# Tuning a minibinder against the MARF1 HTH OST-type domain

The target is the HTH OST-type domain of bovine meiosis regulator and mRNA stability factor 1 (MARF1).

Target sequence: QVKRFTQDLLKLLKSQASKQVIVKEFAQAYHWCFSKDWDVTEYGVCELIDIISEIPDTTICLSQQDSEAMICIPR

Starting minibinder: SNHGGVSRAELEALVRSLARALKNGAKLDQVRRTVRKQLGPVLSAEEIADALRDGVDDFLKNNPEVDAKLLRRQIEQVIRMILEEAQ

Computed backbone of the complex, before any changes:
Amino acid sequence: QVKRFTQDLLKLLKSQASKQVIVKEFAQAYHWCFSKDWDVTEYGVCELIDIISEIPDTTICLSQQDSEAMICIPR
Amino acid sequence: SNHGGVSRAELEALVRSLARALKNGAKLDQVRRTVRKQLGPVLSAEEIADALRDGVDDFLKNNPEVDAKLLRRQIEQVIRMILEEAQ
């Protein structure tokens, strides 16, 4: 399921003007992008971070800004 | 409420979510962490065990297609992990 999630996540990030999304706001961004509710159990994990941590750093980047975790496309 | 402010309906909903995650490949350690995060603030480890068992019973009554033997085994393993941490 990591491969499918990675594809969906890249679509979501590319739909954002900044090419990034705040982790706290992920569920809203997902809903807006895909017209369905975010449900992490669809991807066989219990939390968003559990699946993001399996994605290579060259594909998806996590960063920290002012106590906020951000999901970004590297370079 | 039946478990320290956590209703039976909330427990069934939690178990429904855990069962779906497990069916889709979630690891027991992920399930344990989620249970501790959601129930730990209000329930002791022993109360969590009782709450999960009640939630599983209620979930299985409403979802007879689910492999009850497998789900109970998985949840009891999570309970064991939680109880061992509390020692």

Every structure and binding effect here comes from computation rather than measurement.

## Variant 1

Q: Would ordering p.Ala26His give me a better binder than the starting design?

A: No, a worse one is predicted. Binder position 26 sits in a loop, where a bulkier imidazole ring replaces a methyl group. Neither version docks convincingly, so contacts cannot explain the drop. The starting design remains the current lead.

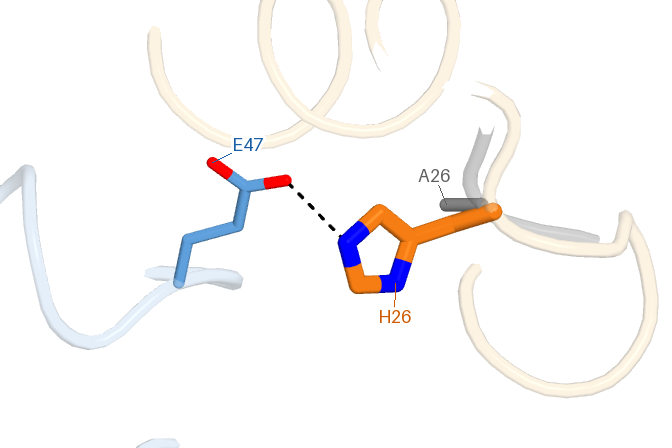
Replacement p.Ala26His near target Glu47, with the old binder laid onto the new pose, the old side chain gray, the new one orange and target residues blue. Only one of the repeated predictions is pictured each time, with dashes for its possible hydrogen bonds; the description keeps to bonds found in a majority of the models.

## Variant 2

Q: I only have budget for variants that improve binding. Does p.Ala21Ser qualify?

A: It doesn't; predicted binding is flat. Adding a hydroxyl to the binder's first helix leaves its placement on the target unresolved, and Ala21 stays.

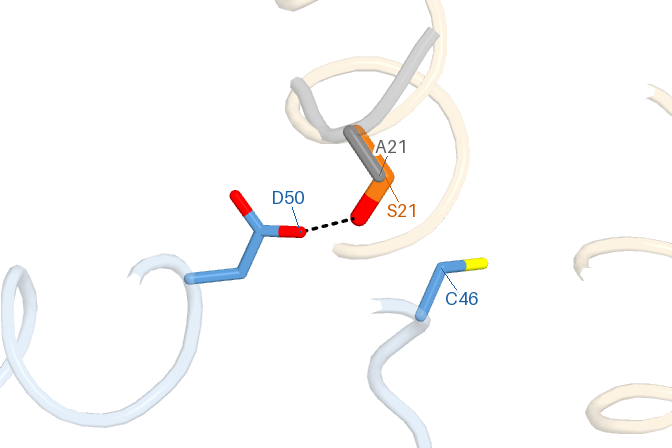
Replacement p.Ala21Ser with target Cys46 and Asp50, the old binder overlaid on the new pose.

## Variant 3

Q: Which direction does binding move with p.Arg20Tyr and p.Gln30Ile?

A: Nowhere much, according to the prediction. The binder trades a positive charge for a ring in helix 1 and an amide for a branched hydrocarbon in helix 2. No reliable binding mode emerges, and neither replacement is kept.

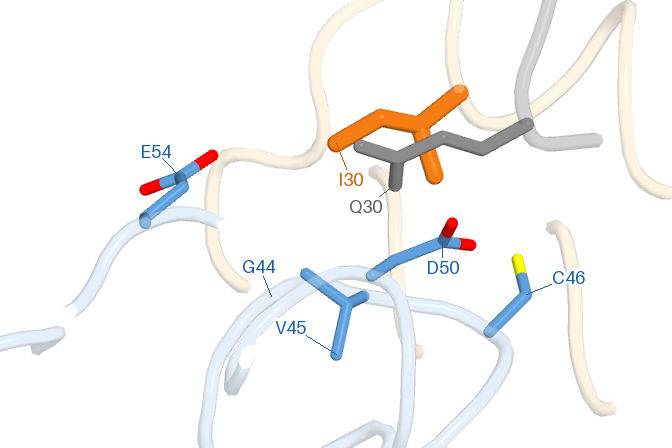
Replacement p.Gln30Ile with target Val45, Cys46, Asp50 and Glu54.

## Variant 4

Q: Does the variant with p.Ser17Asn and p.Ala26Tyr lose affinity?

A: Yes, computed affinity falls, so it is dropped. A ring at binder loop position 26 again accompanies a loss, but the helix 1 asparagine could also be responsible, and there are no trustworthy contacts to consult.

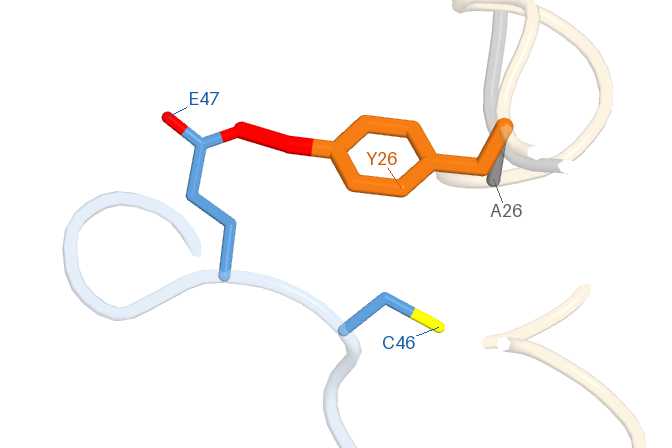
Replacement p.Ala26Tyr with target Cys46 and Glu47, the old binder overlaid on the new pose.

## Variant 5

Q: Should p.Arg20Thr with p.Ala21Thr be considered a gain-of-binding variant?

A: No, it is expected to lose binding and is set aside. Docking remains uncertain. Threonine branches close to the backbone and suits helices less than arginine or alanine, so the pair may unsettle the binder's first helix.

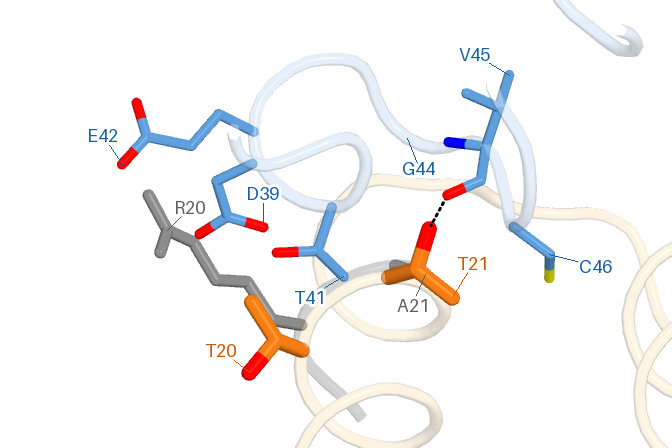
Replacements p.Arg20Thr and p.Ala21Thr with target Asp39, Thr41, Glu42 and Gly44.

## Variant 6

Q: Is it fair to say that p.Gln30Val with p.Thr34Phe outperforms the current lead?

A: No, it is predicted to underperform. Both replacements make binder helix 2 more hydrophobic without giving it a well-defined seat on the target. Their effects cannot be separated, and the starting design stays.

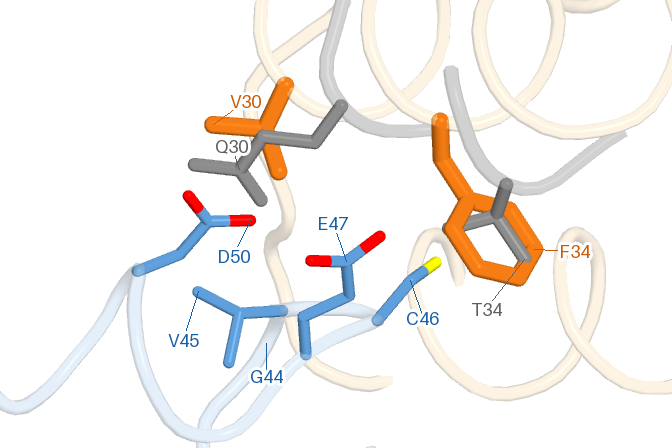
Replacements p.Gln30Val and p.Thr34Phe with target Val45, Cys46, Glu47 and Asp50.

## Variant 7

Q: Would ordering p.Arg20Lys with p.Gln30Tyr give me a better binder than I have now?

A: Yes, a better binder is predicted, and a credible complex appears. In binder helix 1, Lys20 forms salt bridges with target Asp39 and Glu42 and rests against Thr41 and Glu42. In binder helix 2, Tyr30 lies against target Val45 and Asp50 and hydrogen-bonds to Glu54.

Lysine's charge complements the acidic patch, although arginine is positive too, while tyrosine offers both a packing surface and a hydroxyl for a carboxylate. Neither replacement can take sole credit, and both enter the current lead.

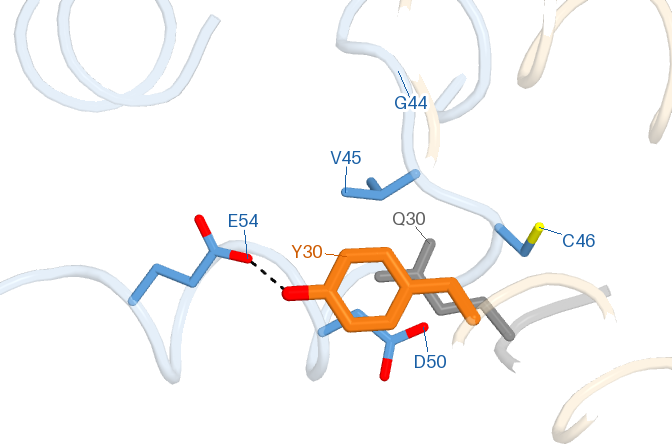
Replacement p.Gln30Tyr with target Val45, Asp50 and Glu54.

## Variant 8

Q: My budget covers only improvements. Does p.Asp29Lys qualify?

A: It doesn't; modelled binding is level. Binder position 29, in helix 2, makes no lasting target contact with either charge. Binder Arg33 gains a salt bridge to target Glu47, with no evident benefit, and Asp29 stays.

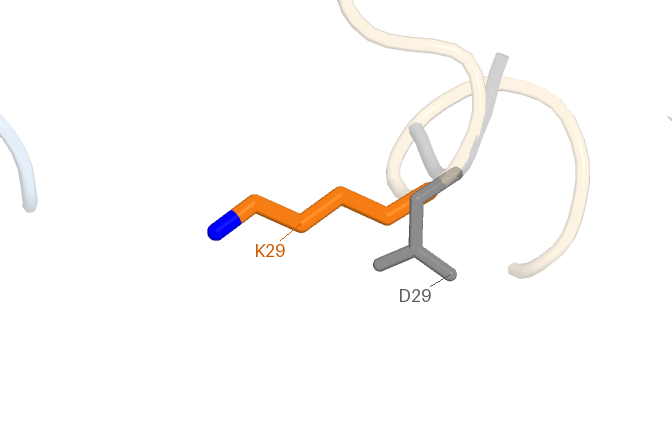
Replacement p.Asp29Lys, with no target residue close enough to draw.

## Variant 9

Q: Which way does binding move with p.Asn24His?

A: Probably downward, in the prediction. Asn24, in binder helix 1, hydrogen-bonds to the backbone of target Thr41 and leans on Glu42. With histidine, the docking becomes uncertain, perhaps because the ring cannot reproduce the small amide's geometry. The current lead stands.

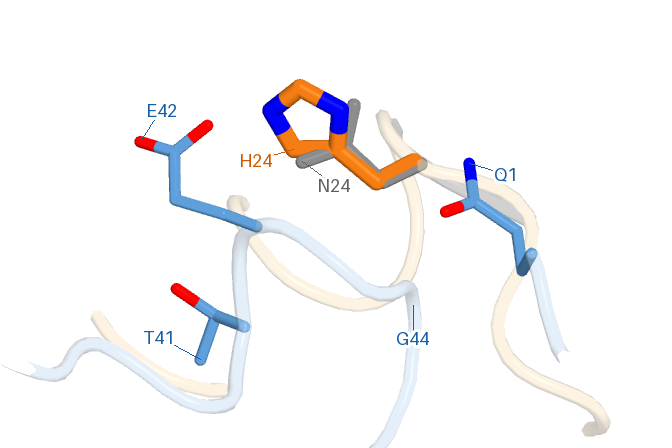
Replacement p.Asn24His with target Gln1, Thr41, Glu42 and Gly44.

## Variant 10

Q: Does combining p.Ser17Met and p.Tyr30Val cost affinity?

A: No, predicted affinity is preserved. In binder helix 1, Ser17 only grazes target Thr41, whereas methionine packs against target Cys46. Meanwhile, binder Val30 loses tyrosine's hydrogen bond to target Glu54 and scarcely reaches Val45, Cys46 and Asp50. A gain and a loss may be cancelling. The pair is not adopted.

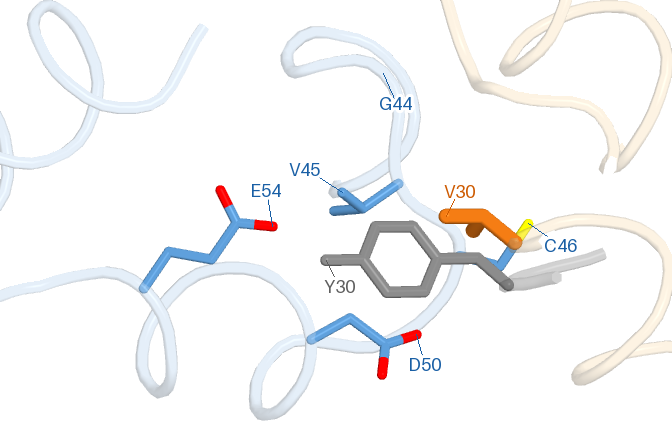
Replacement p.Tyr30Val with target Val45, Cys46, Asp50 and Glu54.

## Variant 11

Q: Does p.Arg80Ala count as a gain-of-binding variant?

A: No, the computed effect is neutral. Binder position 80, in helix 4, has no stable target contact before or after. Elsewhere, the shifts include a new backbone hydrogen bond from binder Asn24 to target Gln1 and a lost salt bridge between binder Arg33 and target Asp50. The current lead keeps Arg80.

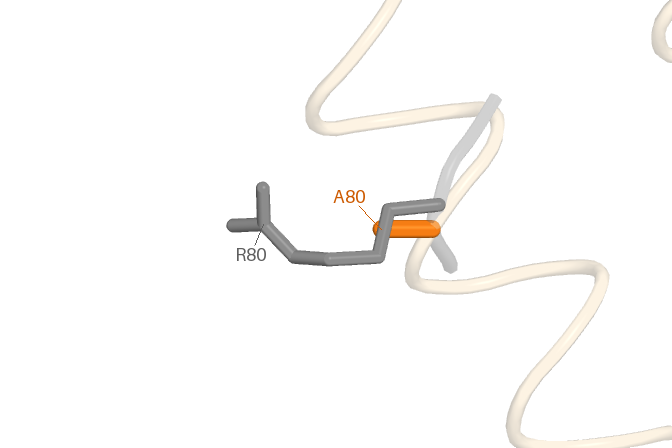
Replacement p.Arg80Ala, with no target residue near enough to show.

## Variant 12

Q: Can we say that p.Tyr30Lys with p.Val31Met outperforms the current lead?

A: No, it underperforms in the prediction and is discarded. Binder helix 2 gives up the ring covering target Val45 and Asp50, and gains a longer side chain where valine just brushes target Cys46. The complex is no longer well defined. Positive charge may be a poor substitute for that ring, though methionine could share the blame.

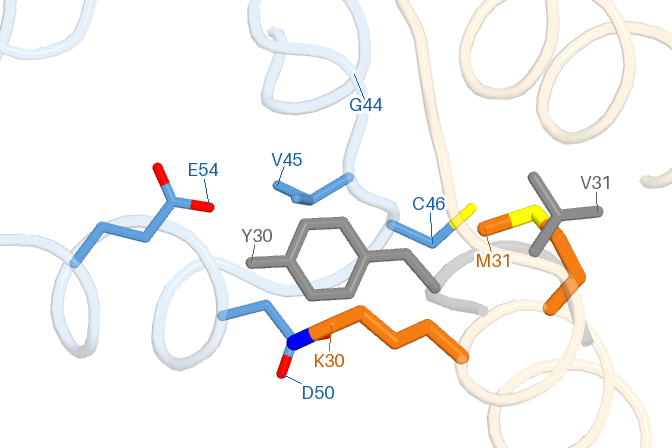
Replacements p.Tyr30Lys and p.Val31Met with target Val45, Cys46, Asp50 and Glu54.

## Variant 13

Q: Would ordering p.Asn24Thr with p.Val31Met get me a better binder?

A: No, a far worse one is predicted, with no dependable placement. Threonine may be too short to reach the backbone of target Thr41 as binder Asn24 does. However, binder Met31 again accompanies a loss, so the cause is unresolved. Neither is kept.

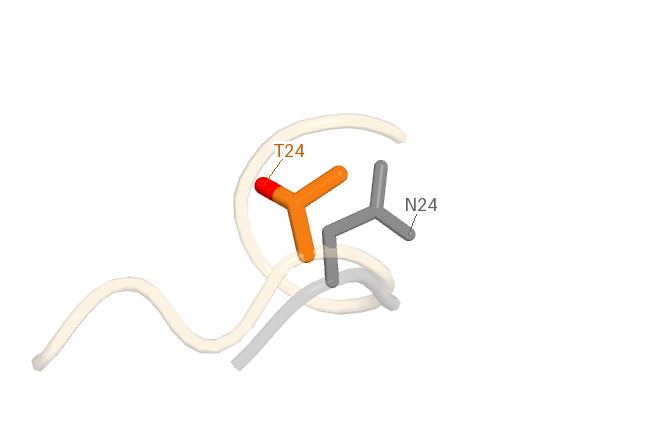
Replacement p.Asn24Thr, with the old binder overlaid on the new pose and no target residue close enough to draw.

## Variant 14

Q: I can only pay for improved binding. Does p.Lys20Asn with p.Ala21Leu qualify?

A: It doesn't; expected binding goes down and the docking turns unreliable. Neutral asparagine cannot form binder Lys20's salt bridges to target Asp39 and Glu42, and leucine may crowd the spot where binder Ala21 meets target Thr41. Either could hurt, and the current lead holds.

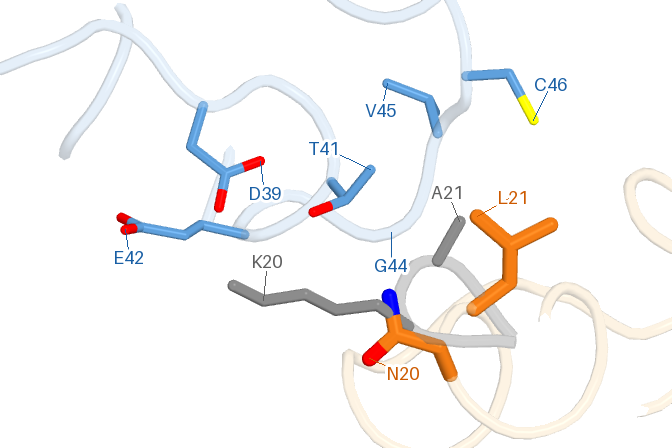
Replacements p.Lys20Asn and p.Ala21Leu with target Asp39, Thr41 and Glu42.

## Variant 15

Q: Which direction does binding move with p.Thr34Tyr?

A: Upward, by a large predicted margin. In binder helix 2, Thr34 contacts only target Cys46, while tyrosine spans Cys46 and Glu47. Binder Lys37 now settles against target Glu47 too. The broad ring plausibly covers this target loop more fully.

Phenylalanine here belongs to a losing pair in variant 6, but it lacks the hydroxyl and sits in a different background, alongside binder Val30. Tyr34 joins the current lead.

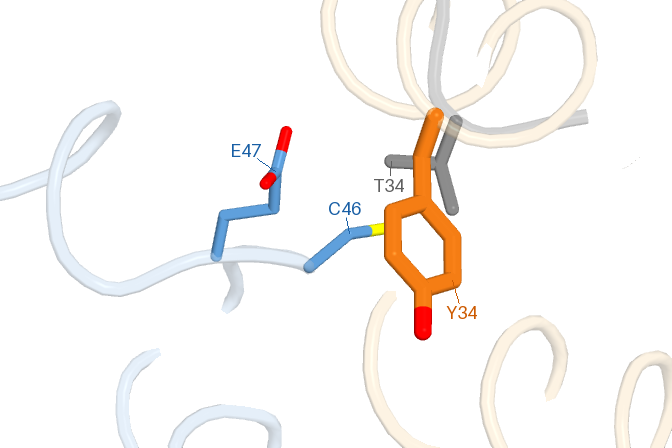
Replacement p.Thr34Tyr with target Cys46 and Glu47.

## Variant 16

Q: Does the p.Tyr34Lys variant lose affinity?

A: Yes, modelled affinity falls sharply. Lysine forms salt bridges with target Glu47 and Asp50 but gives up the packing on Cys46. Helix 1 contacts also change: binder Lys20 loses its bridges to target Asp39 and Glu42, and binder Ala21 moves from target Thr41 to Gly44 and Val45. The new charge pairs apparently cannot repay the lost ring and rearranged interface. The binder keeps Tyr34.

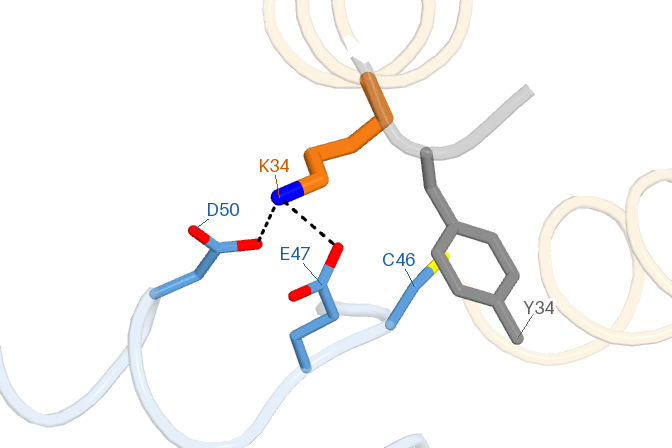
Replacement p.Tyr34Lys with target Cys46, Glu47 and Asp50.

## Variant 17

Q: Should p.Lys27Arg be considered a gain-of-binding variant?

A: No, predicted binding is about the same. Either side chain at this binder loop position forms a salt bridge with target Glu54, suggesting that their shared charge matters more than their shape. The current lead retains Lys27.

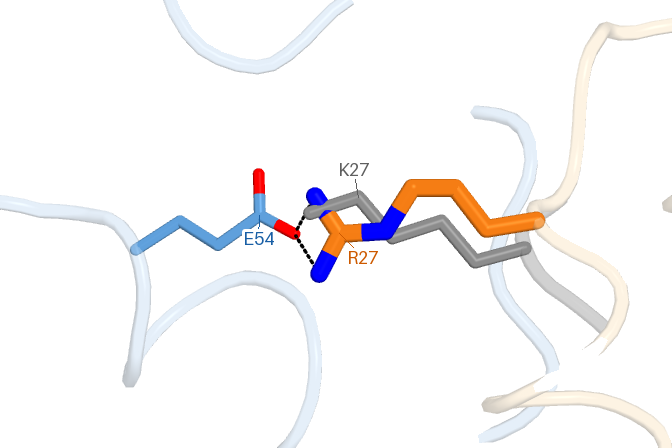
Replacement p.Lys27Arg with target Glu54.

## Variant 18

Q: Is it accurate to say that p.Lys37Tyr outperforms the current lead?

A: No, it is computed to underperform. Lys37, in binder helix 2, both lies along target Glu47 and pairs with its charge. Tyrosine makes only glancing contact, so the lost salt bridge and packing likely explain the decline. Lysine stays.

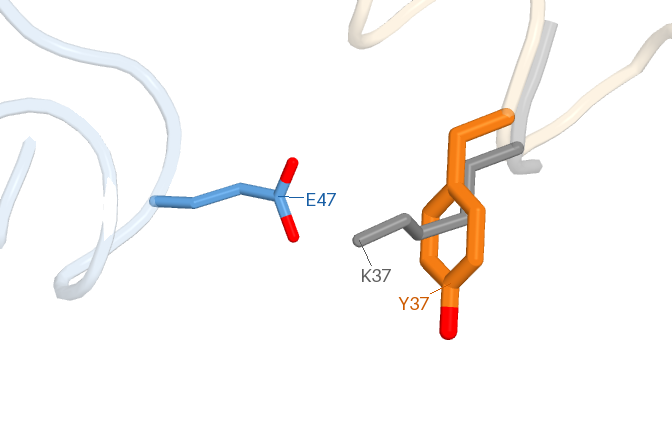
Replacement p.Lys37Tyr with target Glu47.

## Variant 19

Q: Would ordering p.Ser17Met give me a better binder than I have now?

A: Yes, a better one is predicted. Binder Ser17 hardly reaches target Thr41, while the longer, flexible methionine nestles against Thr41 and Cys46, probably adding useful nonpolar contact. This supports the idea that p.Tyr30Val masks its benefit in variant 10, although the binder now also has Tyr34. Met17 joins the current lead.

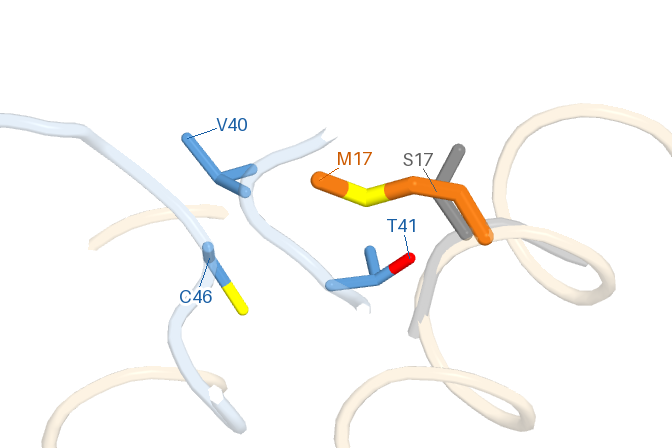
Replacement p.Ser17Met with target Val40, Thr41 and Cys46.

## The resulting design

The best design carries p.Ser17Met, p.Arg20Lys, p.Gln30Tyr and p.Thr34Tyr. It is predicted to bind far better than the start, with moderate confidence in the modelled interface.

Final sequence: SNHGGVSRAELEALVRMLAKALKNGAKLDYVRRYVRKQLGPVLSAEEIADALRDGVDDFLKNNPEVDAKLLRRQIEQVIRMILEEAQ

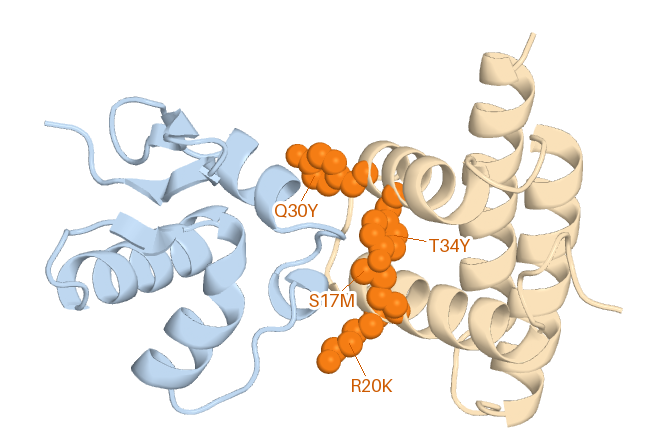
The whole final complex, with the target pale blue, the binder pale orange and side chains that differ from the start as orange spheres.

## What this target wants

The predictions favor broad packing on the target's Gly44 to Glu47 loop and its neighbors. Binder Tyr34 over target Cys46 and Glu47 has the strongest individual support, followed by hydrophobic binder Met17 against target Thr41 and Cys46. Binder Tyr30 adds a ring on target Val45 and Asp50 and a hydrogen bond to Glu54.

Around that packing, they favor positive side chains facing the target's acids: binder Lys20 for Asp39 and Glu42, binder Lys27 or Arg27 for Glu54, and binder Lys37 for Glu47. The bridge from binder Arg33 to target Asp50 seems more dispensable. The binder also keeps Asn24 for its hydrogen bond to the target backbone, and small alanines at 21 and 26 against target Thr41 and Gly44.

The predictions discourage trading the binder's interface tyrosines for lysine, removing the charge at 20 or 37, replacing Asn24, and adding bulk at 21, 26 or 31, though several of these warnings rest on paired replacements or uncertain docking. Changing charge at binder positions 29 and 80, which lack steady target contacts, brings no predicted gain.